# Editing a minibinder against a bacterial acetyltransferase

The target was a bacterial GCN5-related N-acetyltransferase, from a family that typically transfers acetyl groups from acetyl-CoA.

Target sequence, possibly one domain of the protein: MYIRIAIDDDLNALATLFDEYRMCLGRESNLKDCKAFIQARLFENDSVIFLAFKSDVPVGFIQLFPSYSTILLKPLWYFDDLFVLEDYRGSGIATALVAKAKELADEAQVVAVRRDNIEGEGFLLI

Starting 85-residue minibinder: MSFFLKNETLRDKNGKIPLQLVFISSPKSKTITKEELREKLEEYVKSGSDEPKLIYVPFNPKSLEDKEKFIEDHKKLAEEILAKQ

Predicted structure:
């Protein structure tokens, strides 16, 4: 098992993983929009996606968004999205993905913060 | 105080990805020396690993032009070291 940063060549594999992740959270399948979303993130370089491989098969990911904290007056990393294919859960892949996210934050000298419950308690004005 | 991250993916002669250079700038970053980067790269090559390696490359650019030049120079260094092995 190894983890690396996702690149343009990974687009189709990432789209499949994102689609499955979204369906696990109750959304309908939409490979086309997953592809377009990932393509934009890779082009703009405004997120970091770590991709986990088992026997050279992509099996999970974590996505981080660079941000800033006005309260702390410093940069920080949000990680919103963590997913491992159901058949590969329970083997430490999710833990390894989180460890990579923390390693990156340490190298950048920032704090990694998980953003829980985007549909939860409210900052929604709608 | 901006921070910056860019991944530069390198491929070997067989088209596999041995290495990703992760360029990081934050307010307190100290610029890595070329000697330090060379040591990390040579250590990786000597290890004989066929799995992708992440090498973090901290730096502190003063302008967009400095940022782009630093990335290109250090990517070229890494390519030279990988090609000689």
């Amino acid at each position: 098992m190894y983890i690396r940063i996702a690149i343009d060549d990974d687009l189709n594999a990432l789209a499949t993983l994102f689609d499955e992740y979204r369906m696990c959270l109750g959304r309908e399948s939409n490979l086309k929009d997953c592809k377009a979303f990932i393509q934009a993130r890779l082009f703009e370089n405004d997120s970091v996606i770590f991709l986990a491989f088992k026997s050279d098969v992509p099996v999970g990911f974590i996505q981080l968004f660079p941000s800033y904290s006005t309260i702390l007056l410093k940069p920080l990393w949000y990680f919103d999205d963590l997913f491992v294919l159901e058949d590969y859960r329970g083997s430490g892949i999710a833990t390894a993905l989180v460890a990579k996210a923390k390693e990156l934050a340490d190298e950048a000298q920032v704090v990694a913060v998980r953003r829980d419950n985007i549909e939860g308690e409210g900052f929604l004005l709608i | 105080m901006s921070f910056f991250l860019k991944n530069e993916t390198l491929r070997d002669k067989n088209g596999k990805i041995p290495l990703q250079l992760v360029f990081i700038s934050s307010p307190k970053s100290k610029t890595i020396t070329k000697e330090e980067l060379r040591e990390k790269l040579e250590e990786y090559v000597k290890s004989g690993s066929d799995e992708p390696k992440l090498i973090y490359v901290p730096f502190n650019p003063k302008s967009l032009e400095d940022k782009e030049k630093f990335i290109e120079d250090h990517k070229k260094l890494a390519e030279e070291i990988l090609a000689k092995q």

The site on the target included an N-terminal strand (Y2 to I5), a largely hydrophobic patch around V48, P75 and W77, and a helix face running from K100 to A108. All structures and effects on binding described here are a model's predictions, not measurements.

## F3L and E51H

Binder F3 lay against target P75 and W77, and binder E51 against target Y2, both from loops. With both edits, predicted affinity rose, and the variant became the running best.

L3 kept the old contacts and added target P66, L76 and V110, while H51 stayed on Y2. The flexible, branched leucine may have fitted this hydrophobic patch better than a flat ring, though neither edit was tested alone.

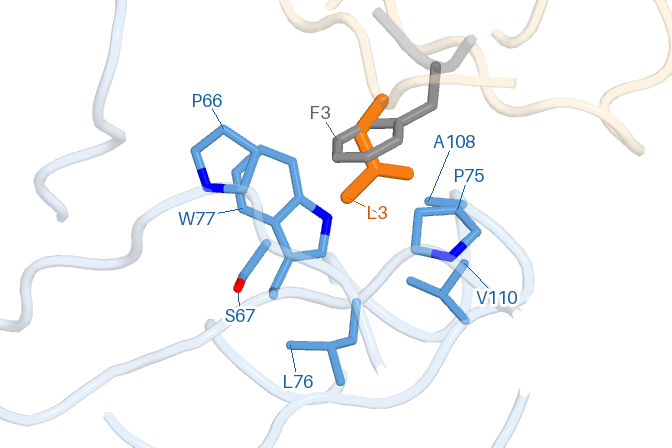
F3L beside target P66, P75, L76, W77 and V110, with the old side chain gray, the new one orange and target residues blue. Throughout, dashed lines are the polar contacts of just the one model drawn; the text counts only contacts that most of the models share.

## L3V and K6R

Binder L3 spanned the patch from target P66 to V110, whereas binder K6 only grazed target N45. The variant ranked about the same and was not kept.

The shorter V3 reached only P75 and W77, and R6 found no lasting partner. Binder S26 gained a hydrogen bond to target Q109, which may have offset the lost packing.

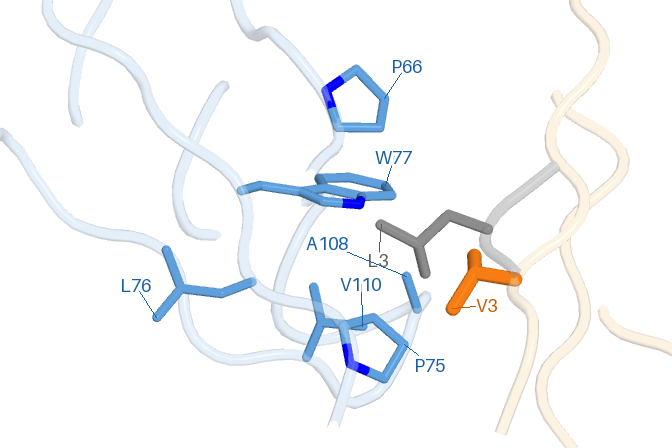
L3V among target P66, P75, L76, W77 and V110.

## M1G, T9V, V22I and H51E

Binder M1 brushed target Y68 and P75, and binder T9 brushed target I7. Binder V22 and H51 rested on target I5 and Y2, respectively. This variant was predicted to bind more weakly and was dropped.

G1 and V9 remained marginal, and I22 still met target I5. E51 only skimmed target M1 and Y2, so losing histidine's ring against the tyrosine was one possible cause.

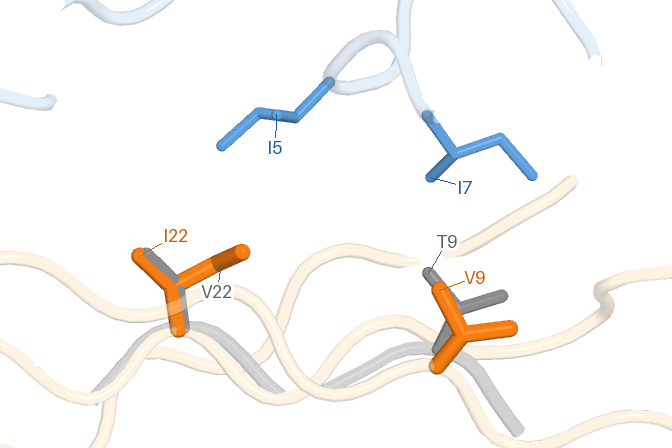
V22I and T9V near target I5 and I7.

## K28W and S29V

Binder K28 sat near the like charge of target K74, and its loop neighbor S29 hardly reached target Q109. The variant was expected to be a stronger binder and became the running best.

W28 lay across target K74, P75, Q109 and V110, and V29 met A108 and Q109. Relief of repulsion and added nonpolar packing could each have helped.

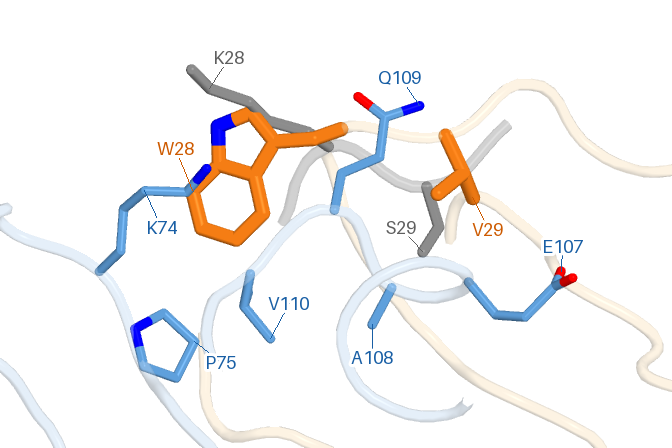
K28W and S29V beside target K74, P75, A108, Q109 and V110.

## I24M and P52D

Binder I24, in the second strand, contacted target L104, E107 and A108. Binder P52 sat against target Y2 and R4. Predicted affinity fell, and the edits were discarded.

M24 kept the same partners. D52 formed a hydrogen bond to the backbone of target I3 and a salt bridge with K100, but approached the like-charged E103. Both binder positions 51 and 52 lost their packing on Y2, which the polar contacts perhaps could not repay.

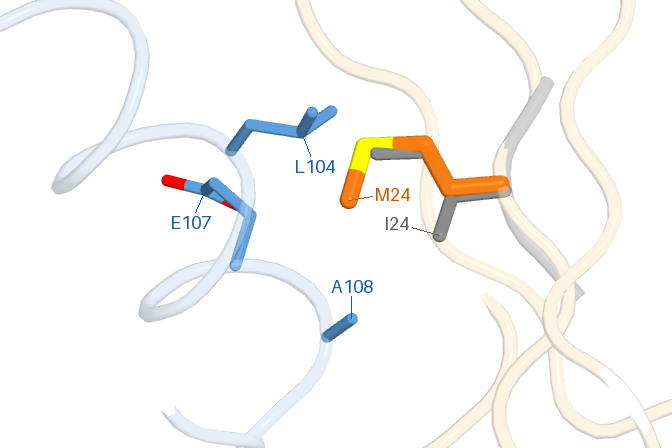
I24M against target L104, E107 and A108.

## L5I and L54I

Binder L5, in the first strand, made a backbone hydrogen bond to target N45 and touched V48, W77 and L104. Binder L54, in the third strand, touched target R4, I5, F50 and K100. Predicted affinity was essentially unchanged, so the running best stood.

Binder I5 lost only L104, and I54 retained R4 and F50. Isoleucine apparently preserved the hydrophobic packing that mattered.

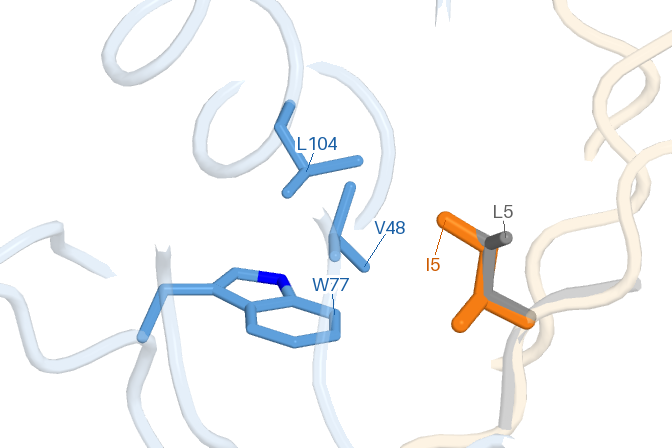
L5I beside target V48, W77 and L104.

## V29I, L54V, Y56D and P58N

Binder V29 contacted target A108 and Q109, and binder L54 the surface around target F50. Binder Y56 hydrogen-bonded to target E103 and lay against E103 and E107, while binder P58 grazed E107. The variant ranked far lower and was rejected.

No reliable complex was predicted, so the new contacts were unknown. An aspartate beside two glutamates could have been repelled, but any of the edits might have contributed.

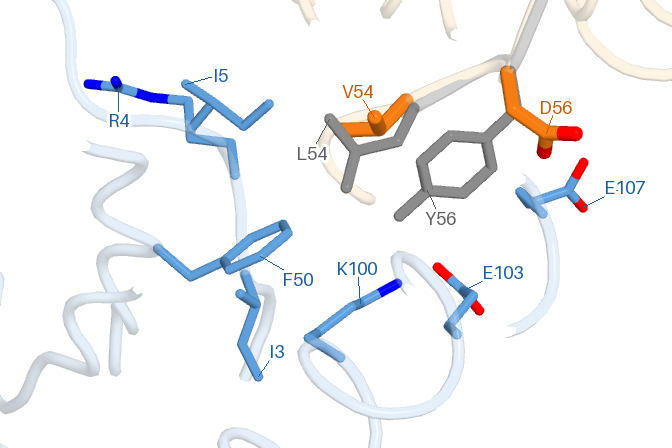
L54V and Y56D, overlaid on the earlier design's pose, near target R4, F50, K100, E103 and E107.

## L5I and W28G

Binder L5 occupied the patch at target V48, W77 and L104, and binder W28 covered target K74, P75, Q109 and V110. The variant ranked level with the running best and was not adopted.

Binder I5 again lost L104, and G28 scarcely reached Q109. Binder S2, L3 and P27 picked up target Y68, P66 and P75, respectively, perhaps compensating. The tryptophan thus seemed dispensable here, suggesting that its earlier arrival helped by removing lysine, or that V29 had been the useful edit.

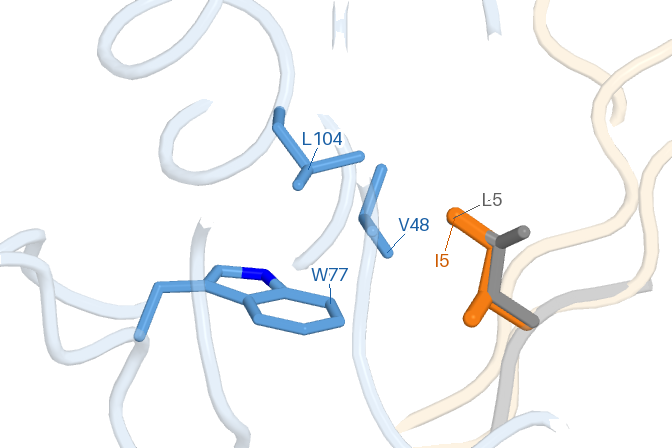
L5I with target V48, W77 and L104.

## R11M, W28N, L54E and Y56Q

Binder R11 formed a salt bridge with target D9. Binder W28 lay over target K74 and P75, binder L54 on target F50 and its neighbors, and binder Y56 along target E103 and E107. The variant was predicted to bind far more weakly and was dropped.

M11 lost the bridge, and N28 made only glancing contact. E54 paired with target K100 and hydrogen-bonded to the backbone of target I5, but gave up its packing and approached E103. Q56 still hydrogen-bonded to E103 and touched E107. These polar contacts apparently could not replace the lost packing and the bridge to D9.

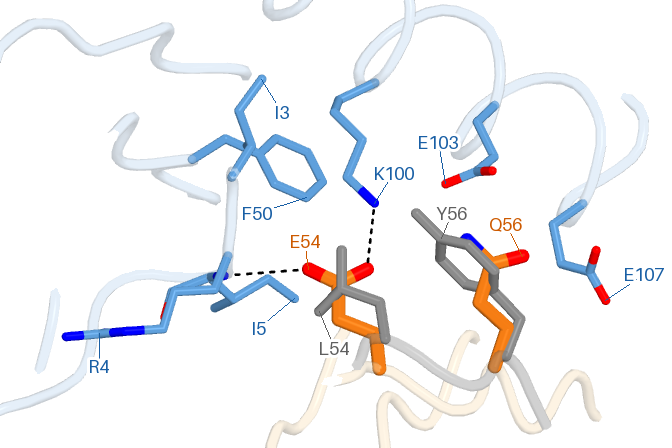
L54E and Y56Q near target I5, F50, K100, E103 and E107.

## L5I, V22P, P27E and L54I

Binder L5 and L54 held their patches around target W77 and F50. Binder V22 touched target I5, and binder P27 had no persistent contact. The variant ranked higher and became the running best.

The isoleucines packed as in their earlier pairing, P22 stayed on target I5, and E27 found no partner. Since L5I with L54I had been neutral, V22P or P27E probably contributed, but the contacts did not explain how.

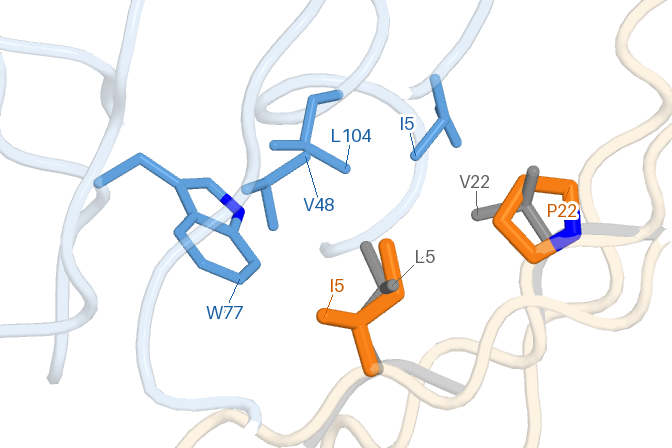
L5I and V22P with target I5, V48, W77 and L104.

## I5Y, S26L, H51L and Y56G

Binder I5 sat on target V48 and W77, and binder S26 hydrogen-bonded to the backbone of target A108. Binder H51 touched target Y2, and binder Y56 now contacted only target E107. Predicted affinity fell sharply, and the running best stayed.

The model could not place this variant reliably. Tyrosine may have crowded position 5, while L26 lacked a hydroxyl and G56 had no side chain to pack.

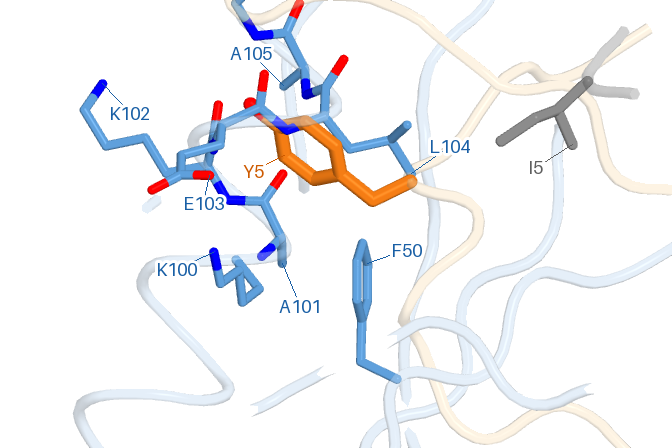
I5Y, overlaid on the earlier design's pose, with target F50 and K100 through D106.

## I5L and Y56L

Binder I5 contacted target N45, V48 and W77, and binder Y56 rested on target E107. The variant was expected to be a much weaker binder and was discarded.

No trustworthy arrangement emerged. Leucine had served at position 5 in earlier designs, making Y56L the likelier cause, perhaps because it could not reproduce tyrosine's fit along the helix.

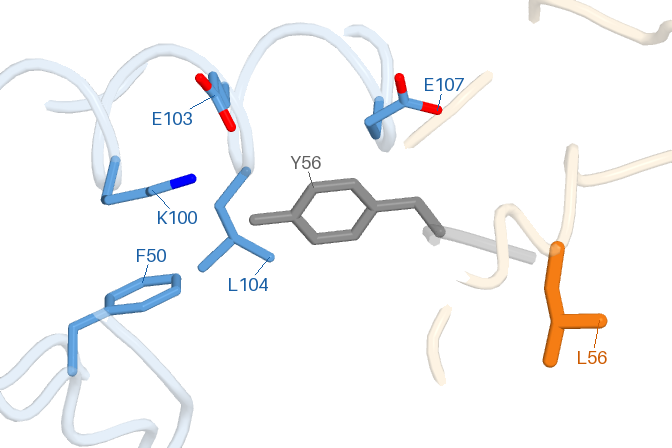
Y56L, overlaid on the earlier design's pose, near target K100, E103, L104 and E107.

## R11N and Y56R

Binder R11 paired with target D9, and binder Y56 lay on target E107. This variant ranked far lower and was not kept.

Its placement was uncertain. Arginine might seem suited to the nearby target glutamates, but any benefit evidently did not outweigh losing the tyrosine, the D9 bridge or both.

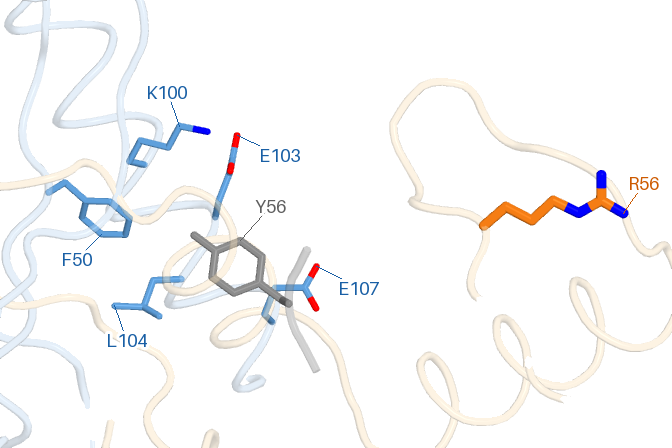
Y56R, overlaid on the earlier design's pose, near target K100, E103 and E107.

## T9V, W28G, D50K and H51E

Binder T9 grazed target I7, and binder D50 had no regular partner. Binder W28 covered target K74 and P75, and binder H51 met target Y2. Predicted affinity fell steeply, and the edits were rejected.

No dependable complex was found. W28G had been tolerated in another background, whereas T9V and H51E had already appeared together in a lower-ranking variant. The cause remained unresolved.

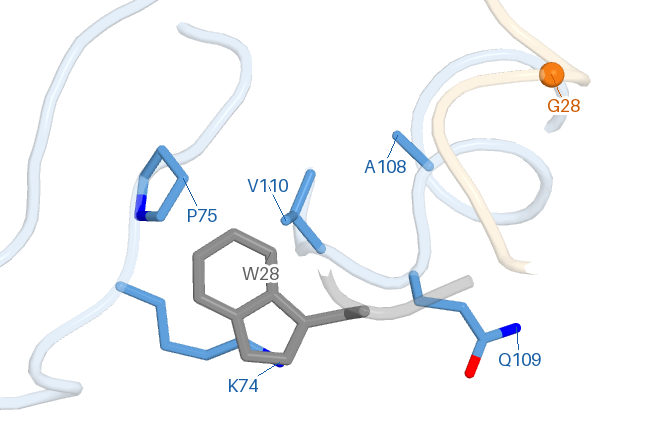
W28G, overlaid on the earlier design's pose, near target K74, P75, Q109 and V110.

## M1E, K6R, I17A and Y56F

Binder M1 had no stable contact, and binder K6 brushed target N45. Binder I17 touched target R4 and I7, and binder Y56 touched target E107. The variant was predicted to bind much more weakly and was set aside.

The model gave no convincing placement. Phenylalanine kept the ring, so tyrosine's hydroxyl may have mattered, although trimming I17 to alanine was also a plausible cause.

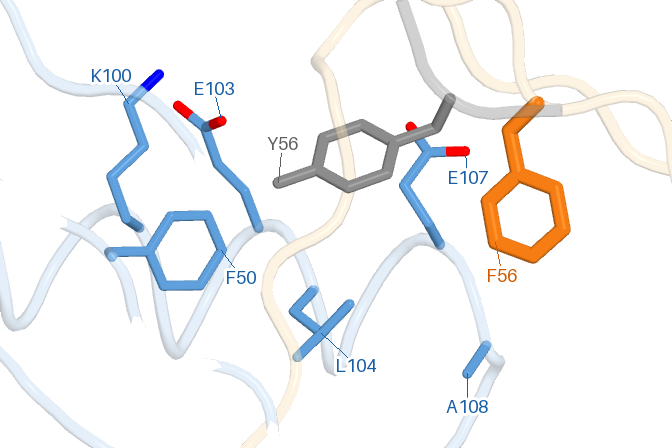
Y56F, overlaid on the earlier design's pose, near target E103, L104 and E107.

## R11I and S26Q

Binder R11 bridged to target D9, and binder S26 hydrogen-bonded to the backbone of target A108. The variant ranked far lower, leaving the running best unchanged.

Again the complex could not be reliably modelled. Isoleucine cannot form a salt bridge, and glutamine may have been too long for serine's close backbone contact.

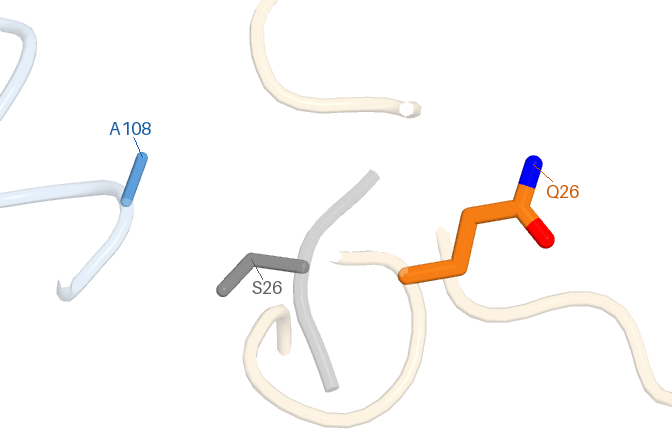
S26Q beside target A108.

## The final design

The best design overall carried F3L, L5I, V22P, P27E, K28W, S29V, E51H and L54I. It ranked far higher than the start, with a confidently predicted interface.

Final sequence: MSLFIKNETLRDKNGKIPLQLPFISSEWVKTITKEELREKLEEYVKSGSDHPKIIYVPFNPKSLEDKEKFIEDHKKLAEEILAKQ

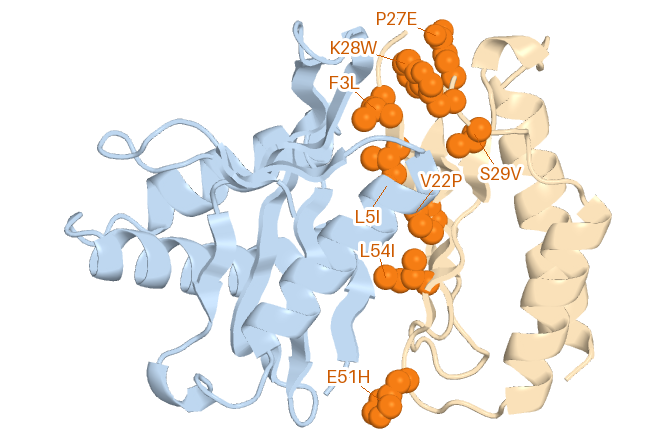
The final complex, with the target pale blue, the binder pale orange and side chains that differ from the start as orange spheres.

## What the target wants

The predictions favored aliphatic side chains at binder positions 3, 5 and 54: leucine, or perhaps valine, on target P75 and W77, and leucine or isoleucine against target V48 and F50. Binder I24 and V29 covered the end of the target helix around A108, while binder H51 and P52 packed on target Y2.

They also favored keeping binder Y56 along target E107, R11 paired with target D9, and the small S26 bonded to the backbone of target A108. Every variant altering one of these ranked far lower, though always with other edits present.

The predictions argued against acidic residues at binder positions 52, 54 and 56 near target E103, even where a bridge to K100 formed, and more tentatively against glutamate at 51 and lysine at 28. Preserving the packing and the existing polar anchors generally fared better than trading them for new polar contacts.